Engineer: The target is a DUF6922 domain-containing protein from Chloroflexota, or possibly one domain of it: MNDENRLPKSAYRYFWEIDPAQLDVSAHPRYVIERLLEYGDFPELRWLFRRFPREQIVDTLKRSRQLSRRRAAFWALYFDVPSHSVRCLQKPFHQQRDAIWPY

The starting nanobody, numbered sequentially along its chain, is: QVQLVESGGGLVQPGGSLRLSCAASGISIRSLVKGWYRQAPGKQRELVARSIVFEPPSYADSVKGRFTISRDNDKSTVYLQMNSLKPEDTAVYYCNILYSYGSLSYFGESWGQGTQVTVSS

Analyst: Every structure and outcome here comes from computation, and none from a laboratory measurement.

Engineer: The first round changes the nanobody's F to G at position 54, in CDR2, and L to W at position 104, in CDR3. What happens?

Analyst: F54 rests against the target's F42, L45, R46, F49 and Y78, and its backbone hydrogen-bonds to Y78. L104 touches the target's F42, L45, R71, F74 and W75. The pair scores far below the starting design, with no reliable pose. Glycine may leave a hole, or tryptophan may be too bulky.

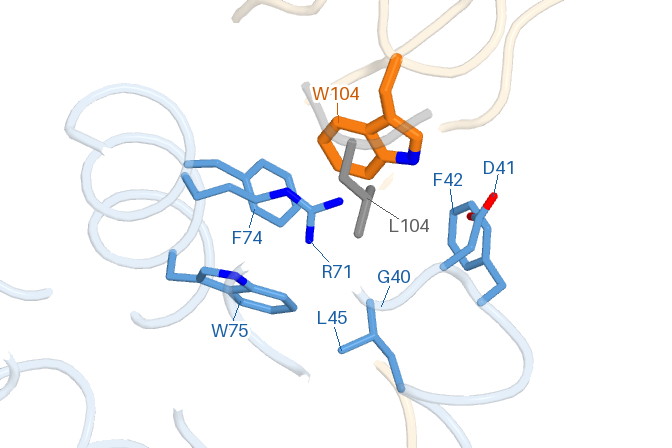
L to W at position 104, overlaid on the earlier pose near target F42, L45 and F74, with the old side chain gray, the new one orange and the target blue. In every panel, a dashed line is a polar contact in that particular model; some don't hold up in repeat predictions, and the text doesn't count them.

Engineer: What about R to K at position 50 with E to S at position 55, both in CDR2?

Analyst: R50 hydrogen-bonds to the backbone of target Y78, close to the like charge of target R54. E55 forms a salt bridge with that arginine, touches target F49 and hydrogen-bonds to Y78. The variant is predicted to bind worse. K50 pairs with target D80, but S55 only grazes R54, and the nanobody's F54 loses its backbone hydrogen bond. The new charge pair apparently cannot cover the losses.

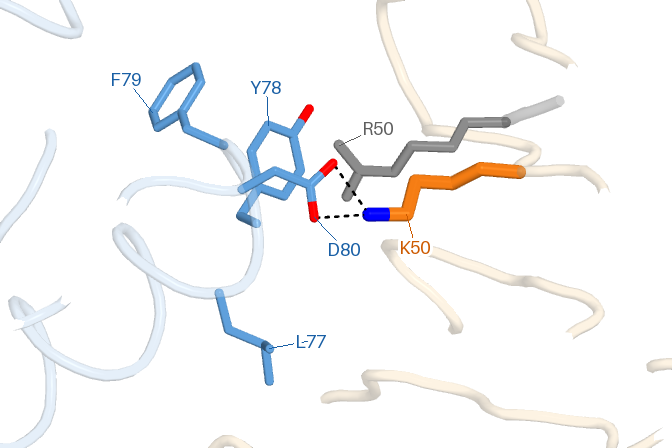
R to K at position 50, beside target L77, Y78, F79 and D80.

Engineer: In CDR3, the backbone of S105 hydrogen-bonds to target R70. How does S to P at position 105 fare?

Analyst: The calculation disfavors it. Proline leans on R70 without that bond, and the backbone bond from F54 to target Y78 also disappears. Proline restricts backbone shape, so it may hold the loop in a less suitable position.

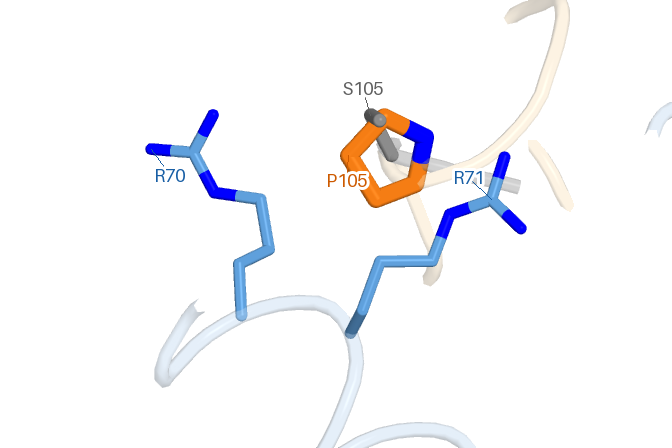
S to P at position 105, with target R70 and R71.

Engineer: Next come F to E at position 54 and S to E at position 105, replacing the ring beside target F42 and F49 and the serine at target R70.

Analyst: Together they score below the incumbent, still the starting design. E54 makes a salt bridge with target R46, while E105 touches R70 and pairs with target R71. However, the ring's broad hydrophobic contact is gone, and the nanobody's E55 leaves F49. That loss probably outweighs the new charge pairs.

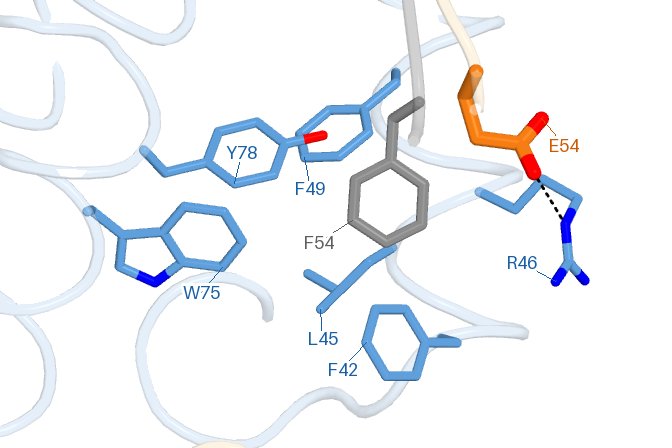
F to E at position 54, among target F42, L45, R46, F49 and Y78.

Engineer: And F to N at position 54 with L to D at position 98?

Analyst: L98, in CDR3, sits against the target's F74, L77 and Y78, and F54 reaches Y78 too. Predicted binding is far worse, and no dependable pose emerges. Both mutations put polar groups against oily surfaces, where shedding water is costly, so either could be responsible.

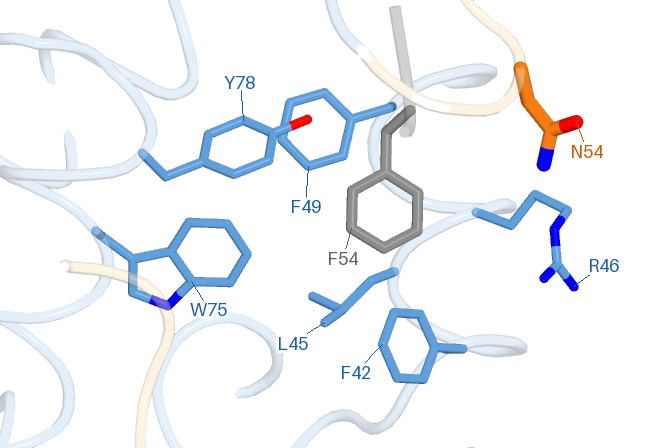
F to N at position 54, overlaid on the earlier pose near target F42, F49 and Y78.

Engineer: What does E to N at position 55 do alone, given the glutamate's contacts with target F49, R54 and Y78?

Analyst: It scores below the incumbent. Asparagine just brushes F49 and Y78, the salt bridge is gone, and the nanobody's F54 loses its backbone bond. As with serine earlier, a shorter, neutral side chain seems unable to supply glutamate's reach and charge.

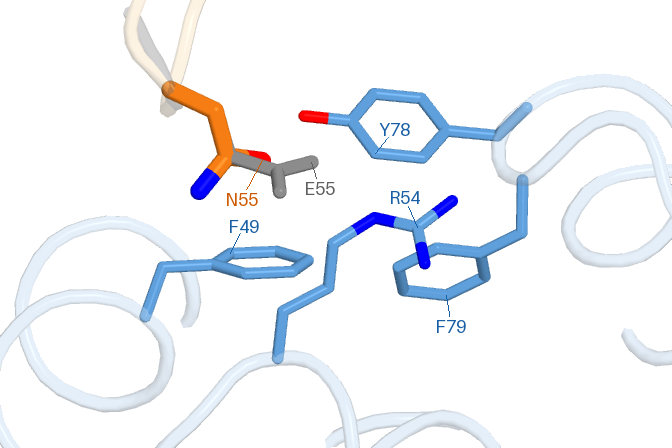
E to N at position 55, with target F49, R54 and Y78.

Engineer: Then R to F at position 50, replacing the arginine that bonds to the backbone of target Y78?

Analyst: This is strongly disfavored by the calculation, which cannot place the nanobody with confidence. The mutation removes a positive charge near target R54, but also a hydrogen-bond donor. I infer that the polar contact is worth more than relieving the repulsion.

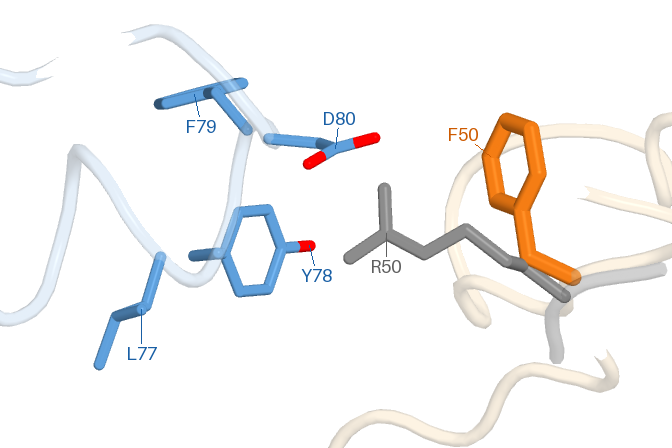
R to F at position 50, overlaid on the earlier pose beside target L77, Y78 and D80.

Engineer: This round has S to I at position 58 and S to D at position 105.

Analyst: S58, in CDR2, has no lasting target contact, and S105 has its backbone bond to target R70. The variant scores above the incumbent and replaces it, so both mutations carry forward. D105 lies against R70 and forms a salt bridge with target R71, I58 skims target R54, and the nanobody's Y37 gains a hydrogen bond to target D80. An acid plausibly suits those arginines. Glutamate made the same bridge, but in a variant lacking F54. Neither new mutation can take sole credit.

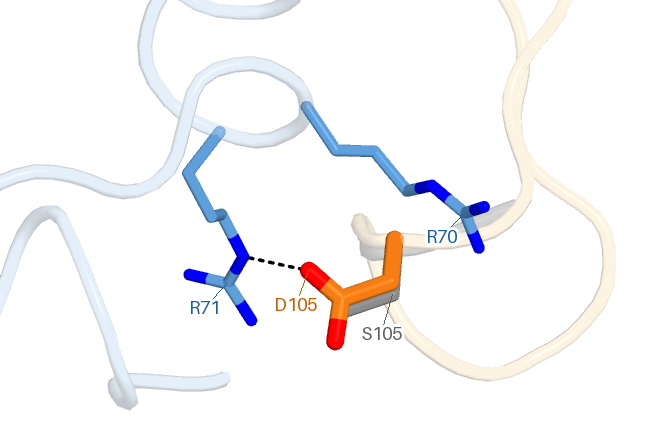
S to D at position 105, beside target R70 and R71.

Engineer: On that design, what about R to T at position 50 and L to E at position 98?

Analyst: R50 now bonds to the backbone of target L77 and Y78 and touches target D80, while L98 covers target F74, L77 and Y78. The pair is predicted to bind much worse, with no trustworthy pose. Threonine is probably too short for those bonds, and glutamate brings charge to a hydrophobic patch.

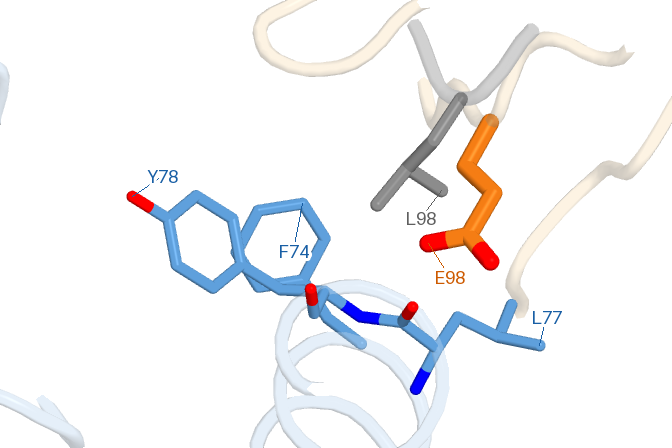
L to E at position 98, overlaid on the earlier pose against target F74, L77 and Y78.

Engineer: F to Y at position 54 adds a hydroxyl to the ring that meets target F42, L45, R46, F49 and Y78. What follows?

Analyst: The calculation disfavors it. Tyrosine keeps only F42 and R46, although the nanobody's L104 picks up target W75. The site seems to have no comfortable place for a hydroxyl, so being aromatic is not enough.

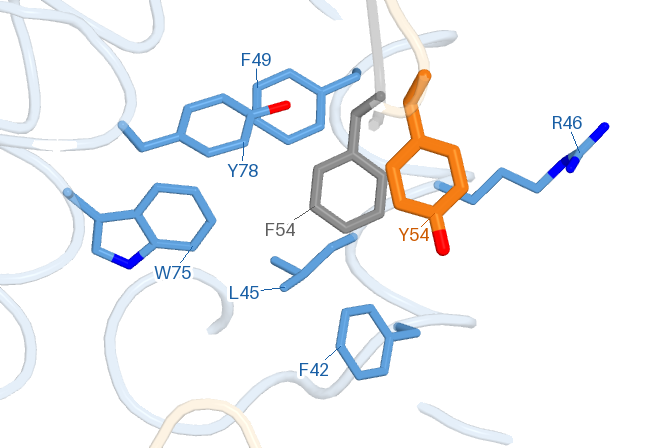
F to Y at position 54, among target F42, L45, R46, F49 and Y78.

Engineer: How about F to R at position 54 with Y to E at position 106?

Analyst: F54 occupies that same hydrophobic site, while Y106, in CDR3, makes no consistent target contact. The result scores far below the incumbent and has no reliable pose. Arginine would put a positive charge near target R46 in a mostly oily setting, a likely problem, though the glutamate may contribute.

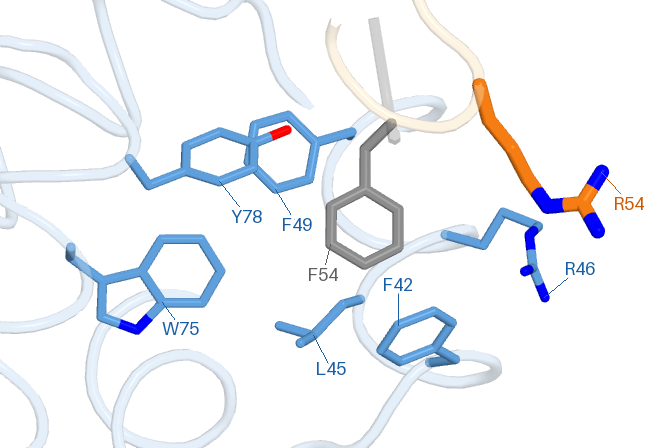
F to R at position 54, overlaid on the earlier pose near target F42, R46 and F49.

Engineer: Next are L to W at position 98 and E to V at position 109, both in CDR3.

Analyst: L98 touches target F74, L77 and Y78, and E109 rests on L77. Predicted binding falls sharply. W98 keeps the leucine's partners, V109 hardly reaches L77, and the nanobody's Y106 meets target R70. Meanwhile, hydrogen bonds vanish from the nanobody's Y37, R50 and F54 to target D80, L77 and Y78, respectively. The larger ring may shift the whole fit, though the valine could share the blame.

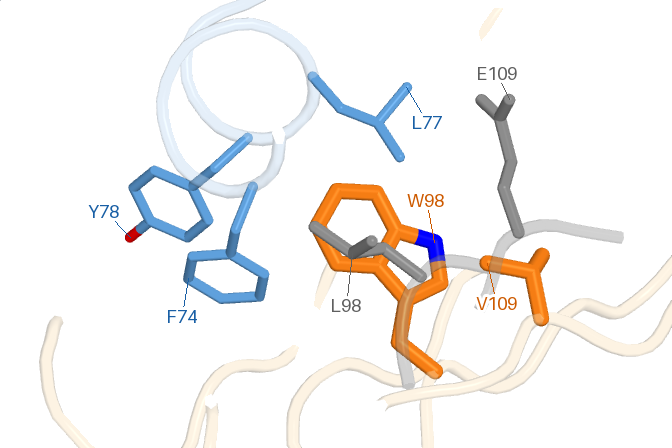
L to W at position 98 and E to V at position 109, with target F74, L77 and Y78.

Engineer: And R to G at position 30 with F to L at position 107?

Analyst: R30, in CDR1, pairs with target D41 and lies on target F42. F107, in CDR3, spans target R70, A73, F74 and L77. The calculation strongly disfavors the combination. G30 has no stable contact, and L107 keeps only R70 and F74. The nanobody's Y37 and F54 also lose hydrogen bonds, and its D105 no longer rests on R70. Shrinking both side chains probably removes support from separate parts of the interface.

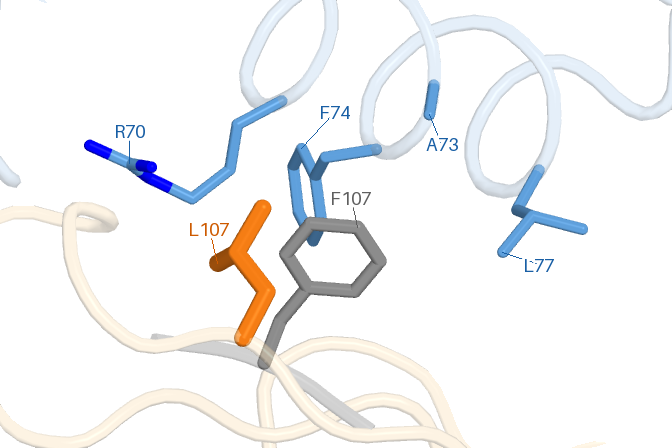
F to L at position 107, beside target R70, A73, F74 and L77.

Engineer: L32, in CDR1, touches target F42 and F74. What does L to I at position 32 do?

Analyst: It is predicted to bind better and becomes the incumbent. Isoleucine keeps both partners and adds target Y78. The nanobody's V53 gains a backbone hydrogen bond to target R46, and its E55 settles against Y78, although R50's bond to target L77 and F54's backbone bond to Y78 are lost. The two side chains are the same size, so branching nearer the backbone probably fits these aromatic rings better.

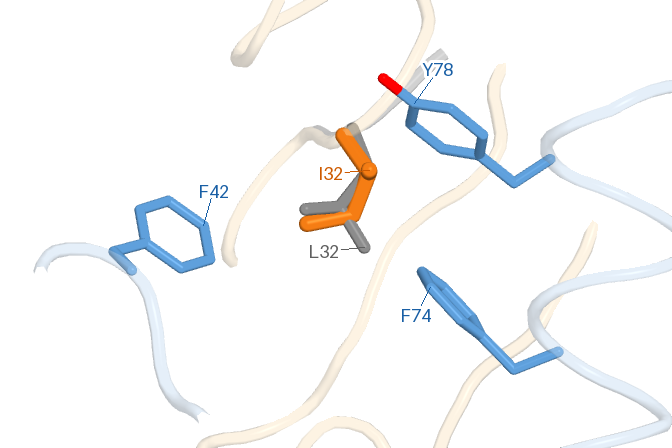
L to I at position 32, with target F42, F74 and Y78.

Engineer: Now V to P at position 33 and L to R at position 104?

Analyst: V33, in CDR1, touches target Y78, and L104 now contacts target R71 and F74. This variant scores well below the incumbent, by a wide margin, and its placement is uncertain. Proline may distort the backbone next to I32, and arginine would face the like charge of R71. Their effects cannot be separated.

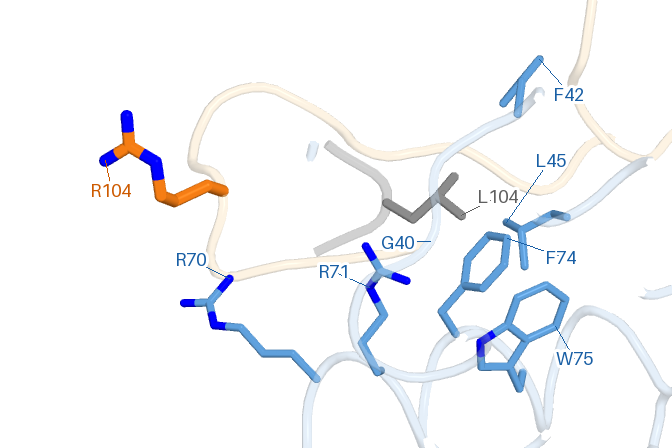
L to R at position 104, overlaid on the earlier pose near target R70, R71 and F74.

Engineer: What if F to Y at position 54 comes with D to Y at position 105?

Analyst: In this incumbent, F54 also reaches target W75, and D105 both bonds to target R70 and pairs with target R71. The variant is predicted to bind far worse. Y54 loses W75 and target Y78, and Y105 merely rests on R70. Elsewhere the nanobody gains some contacts but loses others, including R30's salt bridge to target D41. Tyrosine at 54 was already disfavored alone, and giving up the acid plausibly adds to the cost.

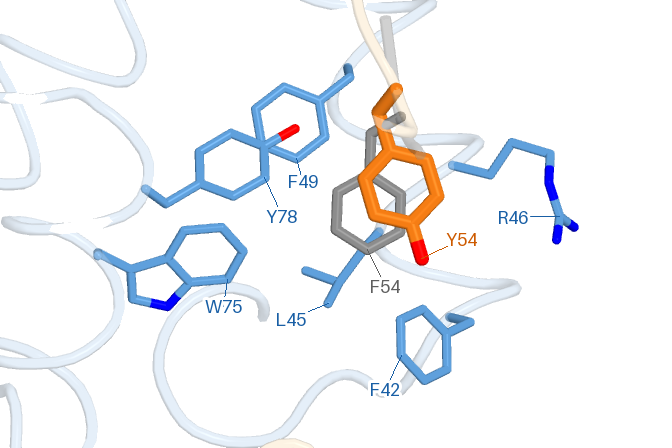
F to Y at position 54, among target F42, L45, F49, W75 and Y78.

Engineer: Y99, in CDR3, has no persistent contact with the target. How does Y to D at position 99 fare?

Analyst: It is heavily disfavored by the calculation, leaving no credible pose. Interface contacts do not explain this. The tyrosine might support the shape of CDR3, but that is conjecture.

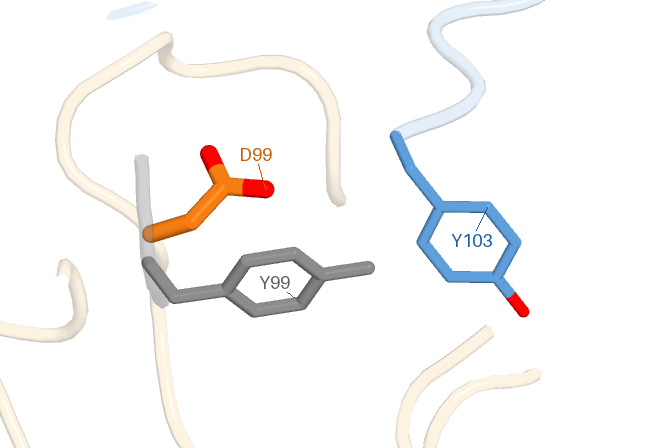
Y to D at position 99, overlaid on the earlier pose, with target Y103.

Engineer: What about V to F at position 53 and L to Y at position 104?

Analyst: V53, in CDR2, touches target F42 and bonds through its backbone to target R46, while L104 meets target R71 and F74. The pair scores far below the incumbent. F53 keeps F42 without the hydrogen bond, and Y104 trades R71 for target L45. The nanobody's R50 regains its bond to target L77, but its E55 no longer lies against target Y78. Either larger ring may crowd the interface.

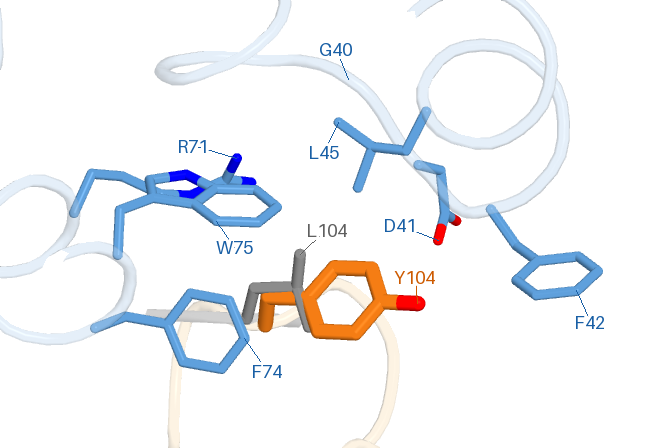
L to Y at position 104, near target F42, L45, R71 and F74.

Engineer: And S to G at position 28 with I to F at position 52?

Analyst: S28, in CDR1, makes no regular target contact, and I52, in CDR2, rests on target Y78. The calculation favors this pair, and both are kept. G28 remains clear of the target, and F52 stays on Y78. The nanobody's R50 recovers its backbone contact with target L77, while V53 loses its bond to target R46. Ring-to-ring contact or a freer CDR1 could help, but the contacts do not settle which.

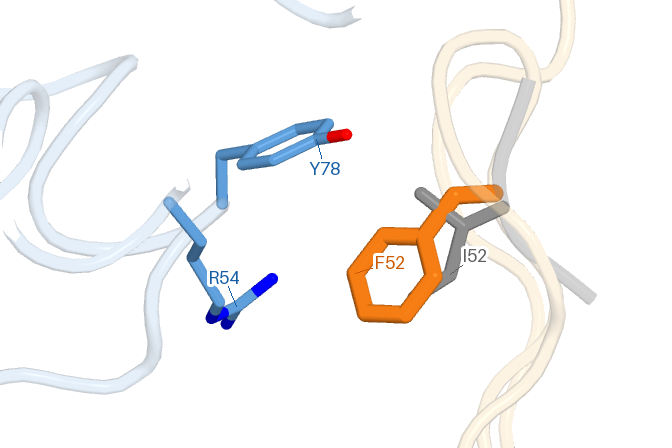
I to F at position 52, with target R54 and Y78.

Engineer: Which design comes out best overall?

Analyst: That one, which carries G28, I32, F52, I58 and D105. It scores far above the start and has a confidently predicted interface. Its sequence is: QVQLVESGGGLVQPGGSLRLSCAASGIGIRSIVKGWYRQAPGKQRELVARSFVFEPPIYADSVKGRFTISRDNDKSTVYLQMNSLKPEDTAVYYCNILYSYGSLDYFGESWGQGTQVTVSS

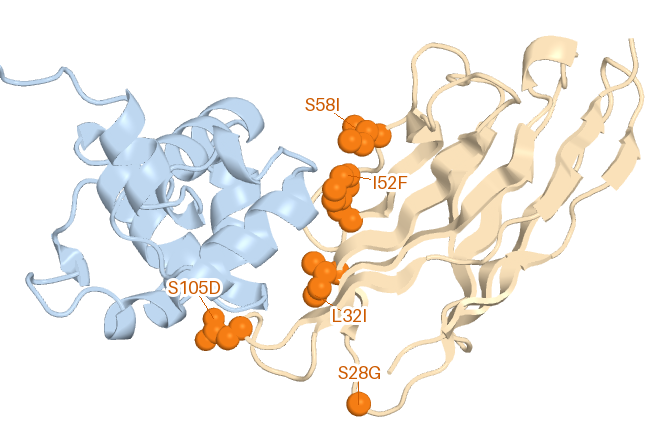
The final complex, with the target pale blue, the nanobody pale orange and side chains that differ from the start as orange spheres.

Engineer: So what does this target want from a binder?

Analyst: The predictions favor closely fitted hydrophobic side chains on the target's helical surface around F42, F74, L77 and Y78. On the nanobody, that means phenylalanine at 54, where even tyrosine is disfavored, and isoleucine at 32. The best design also uses V33, F52, V53, L98, L104 and F107, though the evidence for these comes from paired mutations.

Around that core, they favor polar partners: the nanobody's R50 for the backbone of target L77 and Y78, E55 for target R54 and, less certainly, D105 for target R71 and R30 for target D41. They argue against polar or charged groups at 54 and 98, bulkier side chains at 98 and 104, proline at 105, and trading hydrophobic contact for a salt bridge. They also favor keeping Y99, despite its lack of steady target contact.